The target is a catalase immune-responsive domain-containing protein from leotiomyceta.

Target sequence: MSPQARENTCHNTAKYLNFVQFPEIQTDYLAQIYNISPDYAQGVFDRLREQKFTMEEIKAKAEDAHTWYREKKFLSSDDSN

Starting nanobody, numbered sequentially along the chain: QVQLQESGGGLVQPGGSLRLSCAASGDFFSIVIVGWYRQAPGHQRELVAVKLKDPNAGYTESVKGRFTISRDNARKMVYLQMNSLKPEDTAVYYCNAARDDDDDYSDTLVQYWGQGTQVTVSS

Modelled complex:
Amino acid sequence: MSPQARENTCHNTAKYLNFVQFPEIQTDYLAQIYNISPDYAQGVFDRLREQKFTMEEIKAKAEDAHTWYREKKFLSSDDSN
Amino acid sequence: QVQLQESGGGLVQPGGSLRLSCAASGDFFSIVIVGWYRQAPGHQRELVAVKLKDPNAGYTESVKGRFTISRDNARKMVYLQMNSLKPEDTAVYYCNAARDDDDDYSDTLVQYWGQGTQVTVSS
């Protein structure tokens, strides 16, 4: 991904999350992004108008969500992603 | 332009369920964020649930696990399924939609609001 394309992607995602008023919703979305790419999650976090939480909190939510997701997929035995 | 109209509110007992509907007219496909807000008497309007174009949704903690937001692009509808309703959920519920404005370099969204539908949870 080019530097300009990365900038545009982080900018747009942060724009939408800045619209959201509640930090608990912002962290929920960012945790999902973190599981895709920690660098992308950091880029979005840095562009939020106000950081009412930390990247450590986002990482913790991401680890908890990742564990839950893996356990569910293992029990269902079907994700080839 | 997008116009939003809510329906499905009413009086329900604690523990009951309601499904709110939000019918959109106009350019619904330009909408990048849909959401439900609520306002109880004497309180500020608060975000309850939000959905971007991906399959993920975000919820305020007090409704997580009980409420589900969904979007049907073919029918131009946004829904809020409300289960296990509590007296604290009593409020006017507003459908909200937002799109990028026409300026590619703008940090702003254009918002649209419905008129609201009353939900009353009382024994």

All structures and all effects of sequence changes described here come from computational prediction, and none is measured.

## Variant 1

D107R and L109N alter CDR3 of the starting nanobody, the first reference. Asp107 only grazes target His11 and Lys15, while Leu109 packs against target Lys15, Tyr16 and Phe19. Predicted affinity is lower, and the variant has no reliable bound pose. Asparagine may be too polar for this aromatic patch, and arginine may be repelled by Lys15, but the two effects cannot be separated.

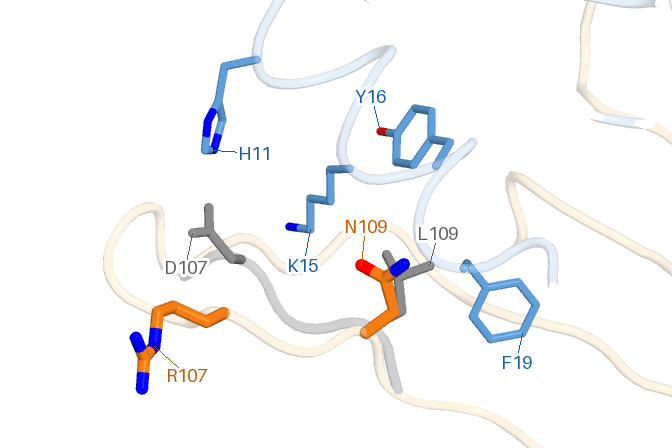
L109N and D107R overlaid on the reference pose near target His11, Lys15, Tyr16 and Phe19, with old side chains gray, new ones orange and target residues blue. Only one of the repeated predictions is pictured each time, with dashes for its possible hydrogen bonds; the text counts only contacts that most of the models share.

## Variant 2

The swaps are I33L, S106G and L109F. Ile33 in CDR1 rests on target Tyr16 and Phe19, Ser106 makes a backbone hydrogen bond to target Lys15, and Leu109 covers all three. Predicted binding is essentially unchanged, so the reference stays. In a shifted pose, Leu33 touches only Phe19, Gly106 keeps the backbone bond, and Phe109 retains leucine's partners. Position 109 appears able to accommodate a phenyl ring.

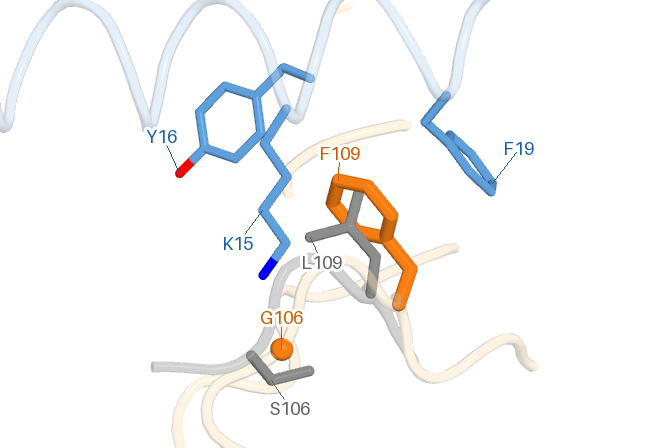
L109F and S106G beside target Lys15, Tyr16 and Phe19.

## Variant 3

L52M, N56K and Y59F lie in CDR2. Leu52 packs against target Tyr16 and Tyr29, with a backbone hydrogen bond to the latter. Asn56 rests on Tyr29 and hydrogen-bonds to its partners Tyr29 (through the backbone) and Gln32, while Tyr59 brushes target Glu24 and Ile25.

The predicted effect is neutral, and the swaps are not kept. The pose moves, and Met52 adds target Leu17, Val20 and Ile25 to its packing partners but loses the hydrogen bond. Lys56 makes no stable contact, and Phe59 only skims Glu24. Binder Ile33 and Val50 gain target Val20 and Phe22, respectively. Broader hydrophobic packing may offset the lost polar contacts.

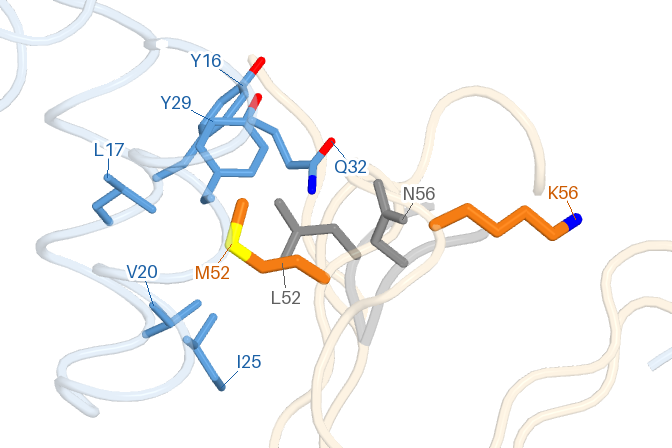
L52M and N56K with target Tyr16, Leu17, Val20, Ile25, Tyr29 and Gln32.

## Variant 4

This variant combines I33D, D107Y and L109W. Ile33 and Leu109 share target Tyr16 and Phe19, Leu109 also meets target Lys15, and Asp107 lies at the edge of the interface. It is expected to be a weaker binder, and no dependable pose emerges. Placing aspartate against the aromatic rings is probably costly, and tryptophan may be too bulky, although neither is tested alone.

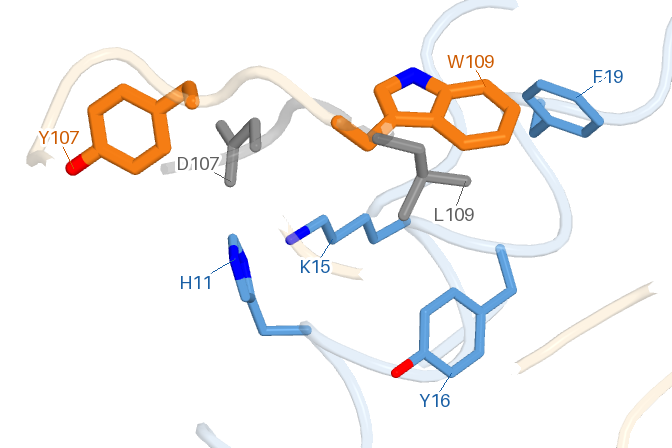
L109W and D107Y overlaid on the reference pose near target His11, Lys15, Tyr16 and Phe19.

## Variant 5

S106T and L109G replace the serine whose backbone bonds to target Lys15 and the leucine lying across target Lys15, Tyr16 and Phe19. Predicted binding is weaker, with no well-defined pose. Glycine removes the entire packing side chain and loosens the loop, making it a likelier cause than the conservative threonine.

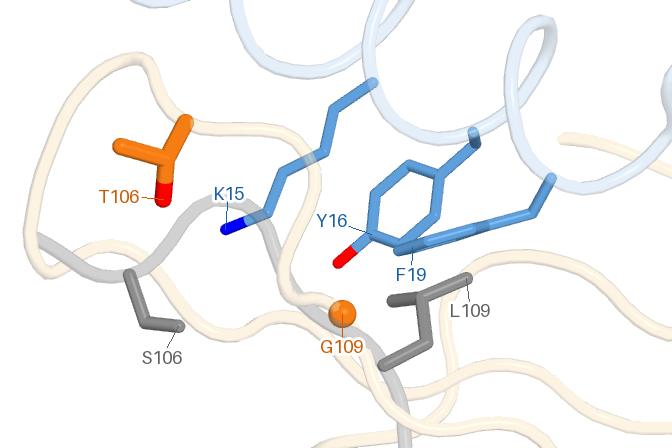
L109G and S106T beside target Lys15, Tyr16 and Phe19.

## Variant 6

L52F and D107G change the leucine contacting target Tyr16 and Tyr29 and the aspartate near target His11 and Lys15. Predicted affinity stays about level, and the reference is retained. As the pose shifts, Phe52 packs against target Tyr16, Leu17, Val20 and Tyr29, while Gly107 just reaches Lys15. The backbone hydrogen bonds from binder positions 52 and 106 disappear. Again, extra packing at position 52 comes with no net gain.

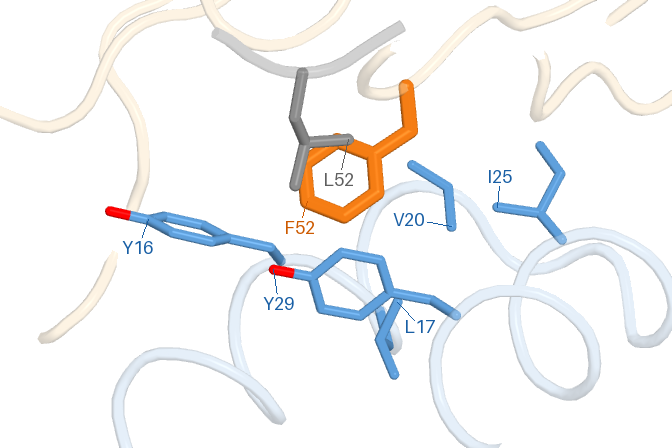
L52F among target Tyr16, Leu17, Val20, Ile25 and Tyr29.

## Variant 7

L109D alone replaces the leucine that packs against target Lys15, Tyr16 and Phe19. The predicted effect is negative, and the binder's placement becomes uncertain. This variant isolates position 109: any attraction between aspartate and Lys15 apparently fails to make up for lost hydrophobic contact with the two rings.

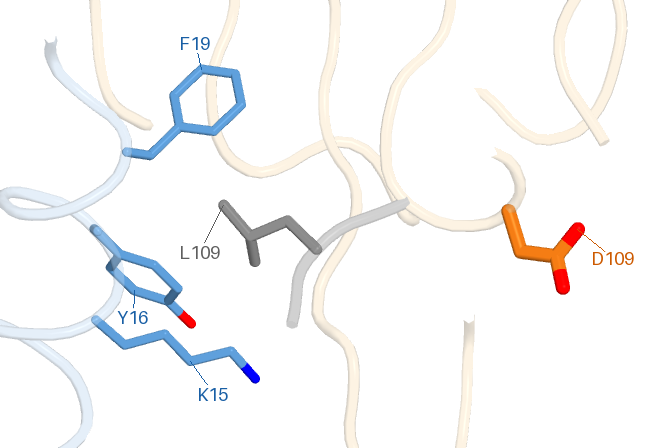
L109D overlaid on the reference pose near target Lys15, Tyr16 and Phe19.

## Variant 8

The swaps are N56W, Y59F and Y105D. Asn56 contacts target Tyr29 and Gln32, Tyr59 lightly touches target Glu24 and Ile25, and Tyr105 has no persistent partner. Predicted affinity is higher, and this variant becomes the reference.

In an altered pose, Trp56 packs against Tyr29 and Gln32, whereas Phe59 and Asp105 make no lasting contact. The broad indole ring is a plausible source of the gain, though the three swaps are not separated.

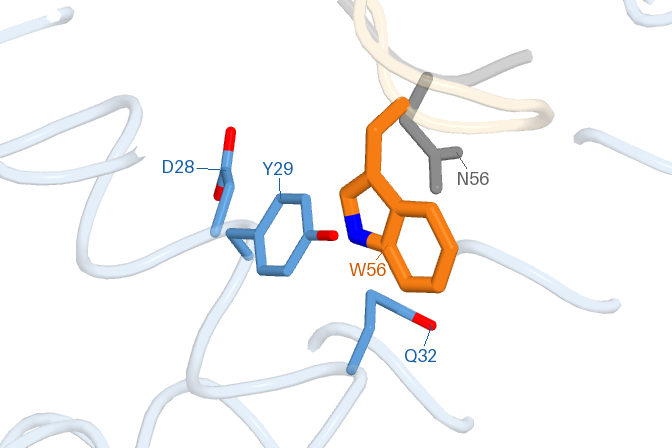
N56W with target Asp28, Tyr29 and Gln32.

## Variant 9

D107N and L109E modify CDR3 of the new reference, where Asp107 hydrogen-bonds to target His11 and Leu109 still covers target Lys15, Tyr16 and Phe19. Predicted binding is weaker, and no convincing pose is found. Glutamate probably suffers the same mismatch as aspartate at position 109, and neutralizing Asp107 may also contribute.

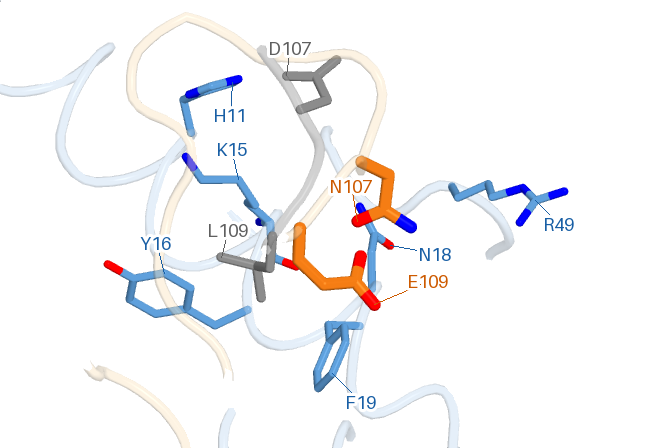
L109E and D107N overlaid on the reference pose near target His11, Lys15, Tyr16 and Phe19.

## Variant 10

D100W replaces a CDR3 aspartate that forms a salt bridge with target Lys15 and both hydrogen-bonds to and packs against target Tyr16. Predicted affinity is much lower, and the complex has no reliable pose. Tryptophan cannot reproduce the charge pairing and may crowd the site. Although it contacts the same tyrosine as Leu109, this position seems to need a compact acidic group.

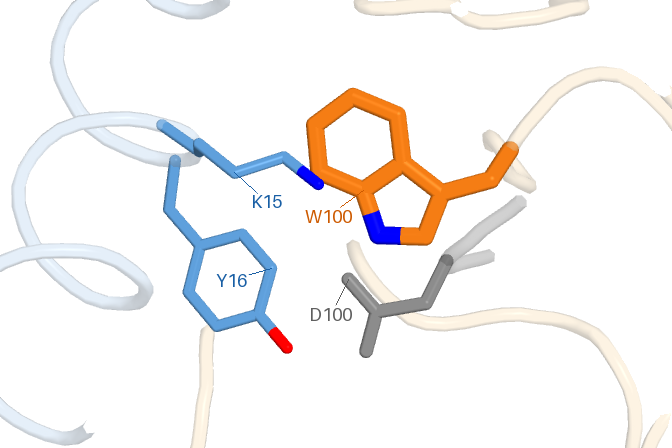
D100W beside target Lys15 and Tyr16.

## Variant 11

P55D and N96R change a CDR2 proline with no stable target contact and a CDR3 asparagine that grazes target Phe19. The variant is expected to be a stronger binder and is adopted as the reference.

Arg96 packs against Phe19, possibly through a cation–π interaction, while Asp55 remains without a partner. The pose shifts and adds packing between binder Tyr37 and target Phe22, binder Asp54 and target Tyr29, and binder Trp56 and target Asp28. Either the arginine or a CDR2 loop relaxed by the loss of proline could be responsible.

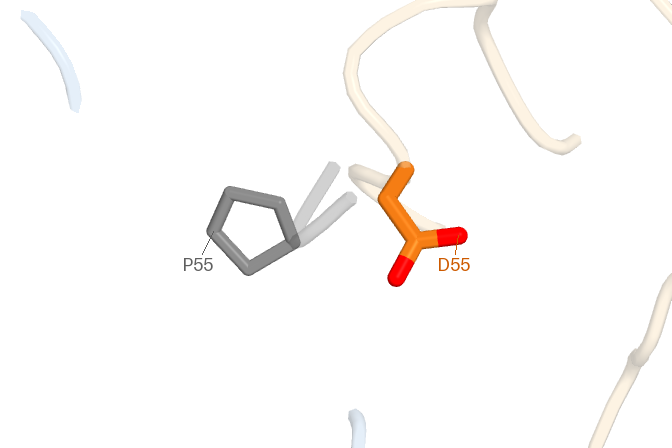
P55D, with the earlier binder overlaid on the variant's pose and no target residue near enough to draw.

## Variant 12

L52R, W56G and Q111K are introduced together. Leu52 rests on target Tyr29, Trp56 packs against target Ile25, Asp28 and Tyr29 and hydrogen-bonds to target Gln32, and Gln111 lies on target Phe19. The predicted effect is strongly negative, leaving no trustworthy pose. Removing the indole sacrifices a broad contact, and the two new positive charges may fit poorly, but their individual costs are unknown.

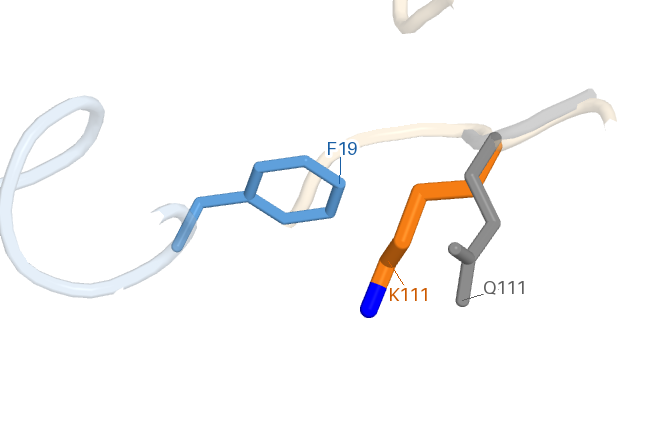
Q111K overlaid on the reference pose beside target Phe19.

## Variant 13

D54P and R96Y replace the aspartate that packs against and hydrogen-bonds to target Tyr29 and the arginine lying on target Phe19. Predicted binding is far weaker. Tyr96 still meets Phe19, but Pro54 makes no stable contact, and binder Glu61 loses its backbone hydrogen bond to target Glu24. Proline may distort CDR2 as well as removing a polar partner for Tyr29, and the loss of arginine's charge could also matter.

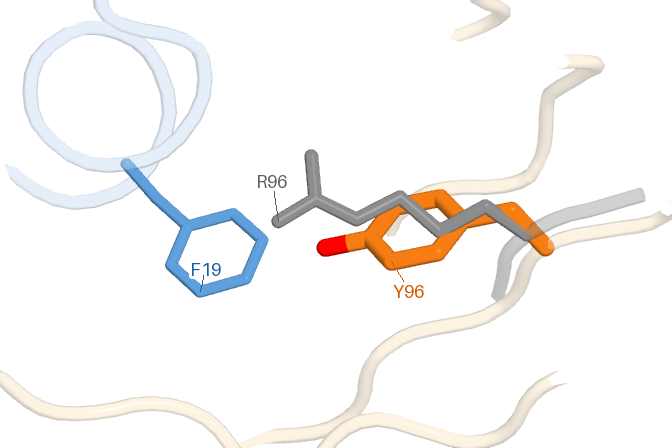
R96Y beside target Phe19.

## Variant 14

W56V alone replaces the tryptophan spanning target Ile25, Asp28, Tyr29 and Gln32. The variant is expected to be a much weaker binder.

Val56 reaches only Asp28 and Tyr29. The pose shifts, and binder framework residues Tyr37, Leu47 and Glu61 lose contacts with target Phe22, Ile25 and Glu24, respectively. Binder Lys64 gains a salt bridge to Glu24 and binder Ser106 a backbone bond to target Lys15, evidently without compensating. The large ring may therefore help seat the framework too.

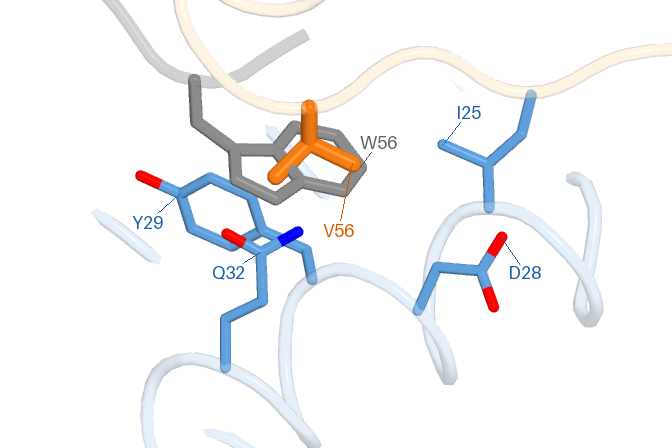
W56V with target Ile25, Asp28, Tyr29 and Gln32.

## Variant 15

I33A and L109M alter two residues that pack against target Tyr16 and Phe19, with Leu109 also touching target Lys15. Predicted affinity is markedly lower. Met109 keeps all three partners, but Ala33 reaches only Phe19. Binder Asp100 loses its hydrogen bond to Tyr16, while Ser106 gains a backbone bond to Lys15.

Poorer support around Tyr16 is a possible cause. However, Leu33 also lacks that contact in variant 2, with little net change, so alanine's small size or methionine's flexibility may matter more.

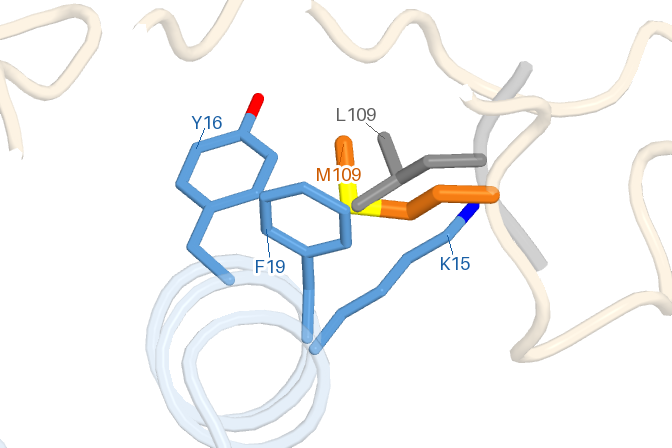
L109M beside target Lys15, Tyr16 and Phe19.

## Variant 16

K53P replaces a CDR2 lysine that has no consistent contact with the target. Predicted binding is stronger, and the swap enters the reference. Pro53 packs against target Tyr16. Proline rings sit well on aromatic side chains, and this one may also stiffen the loop in a suitable shape. As the only swap, it accounts for the predicted gain.

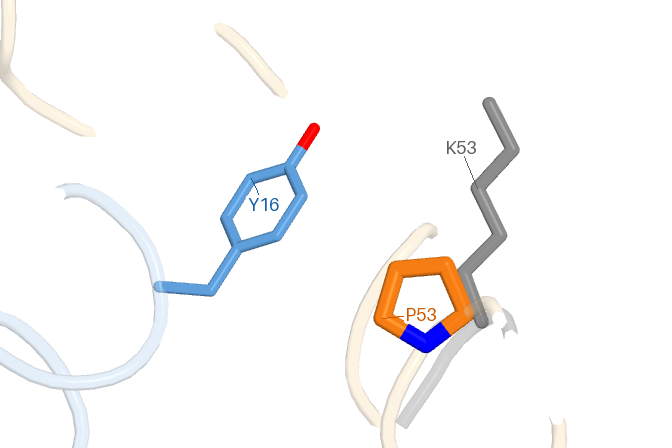
K53P beside target Tyr16.

## Variant 17

W56L puts leucine in place of the tryptophan that covers target Ile25, Asp28 and Tyr29 and hydrogen-bonds to target Gln32. The predicted effect is large and negative. Leu56 retains only Tyr29, and binder Asp107 loses its bond to target His11. Binder Leu52 gains packing with target Tyr16 and Leu17, and binder Ala57 a backbone bond to Gln32. Like valine, leucine seems unable to supply the indole's reach and hydrogen bonding.

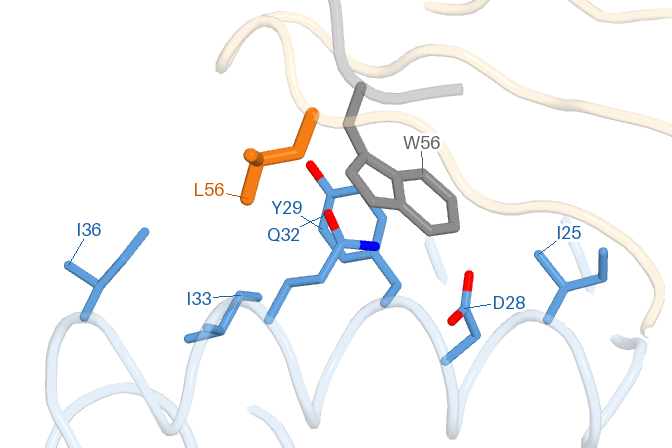
W56L with target Ile25, Asp28, Tyr29 and Gln32.

## The final design and the target's preferences

The best design is variant 16, which carries K53P, P55D, N56W, Y59F, N96R and Y105D. Its predicted affinity is far higher than that of the starting nanobody, although its modelled interface is only moderately certain.

Final sequence: QVQLQESGGGLVQPGGSLRLSCAASGDFFSIVIVGWYRQAPGHQRELVAVKLPDDWAGFTESVKGRFTISRDNARKMVYLQMNSLKPEDTAVYYCRAARDDDDDDSDTLVQYWGQGTQVTVSS

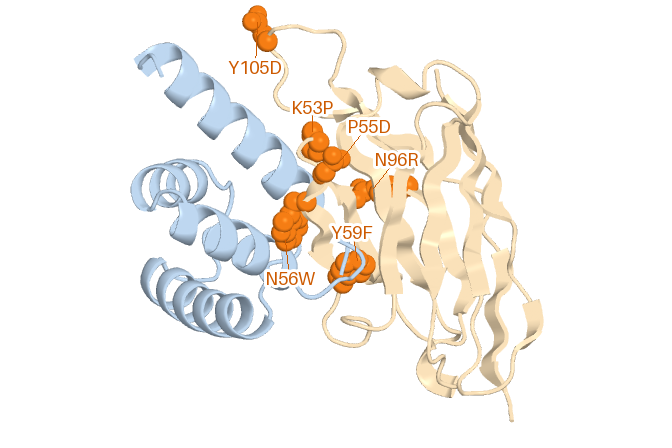
The whole final complex, with the target pale blue, the binder pale orange and side chains that differ from the start as orange spheres.

The predictions favor mostly hydrophobic cover over target Tyr16 and Phe19, supplied by binder Val32, Ile33, Pro53, Ala98 and Leu109, with Arg96 and Gln111 also on Phe19. Position 109 suits leucine and seems to tolerate phenylalanine. Beside this patch, they favor aspartate at binder position 100 to engage target Lys15 and Tyr16.

Along target Ile25, Asp28, Tyr29 and Gln32, they favor tryptophan at binder position 56, flanked by a hydrophobic residue at 52 and Asp54 bonding to Tyr29. In the binder's framework, Tyr37 and Leu47 cover target Phe22 and Lys64 pairs with target Asp28, though these positions are untested.

The clearest things to avoid, each shown by a single swap, are aspartate at 109, tryptophan at 100, and valine or leucine at 56. Combined swaps also argue, less firmly, against other polar residues or glycine at 109, alanine or aspartate at 33, and proline at 54.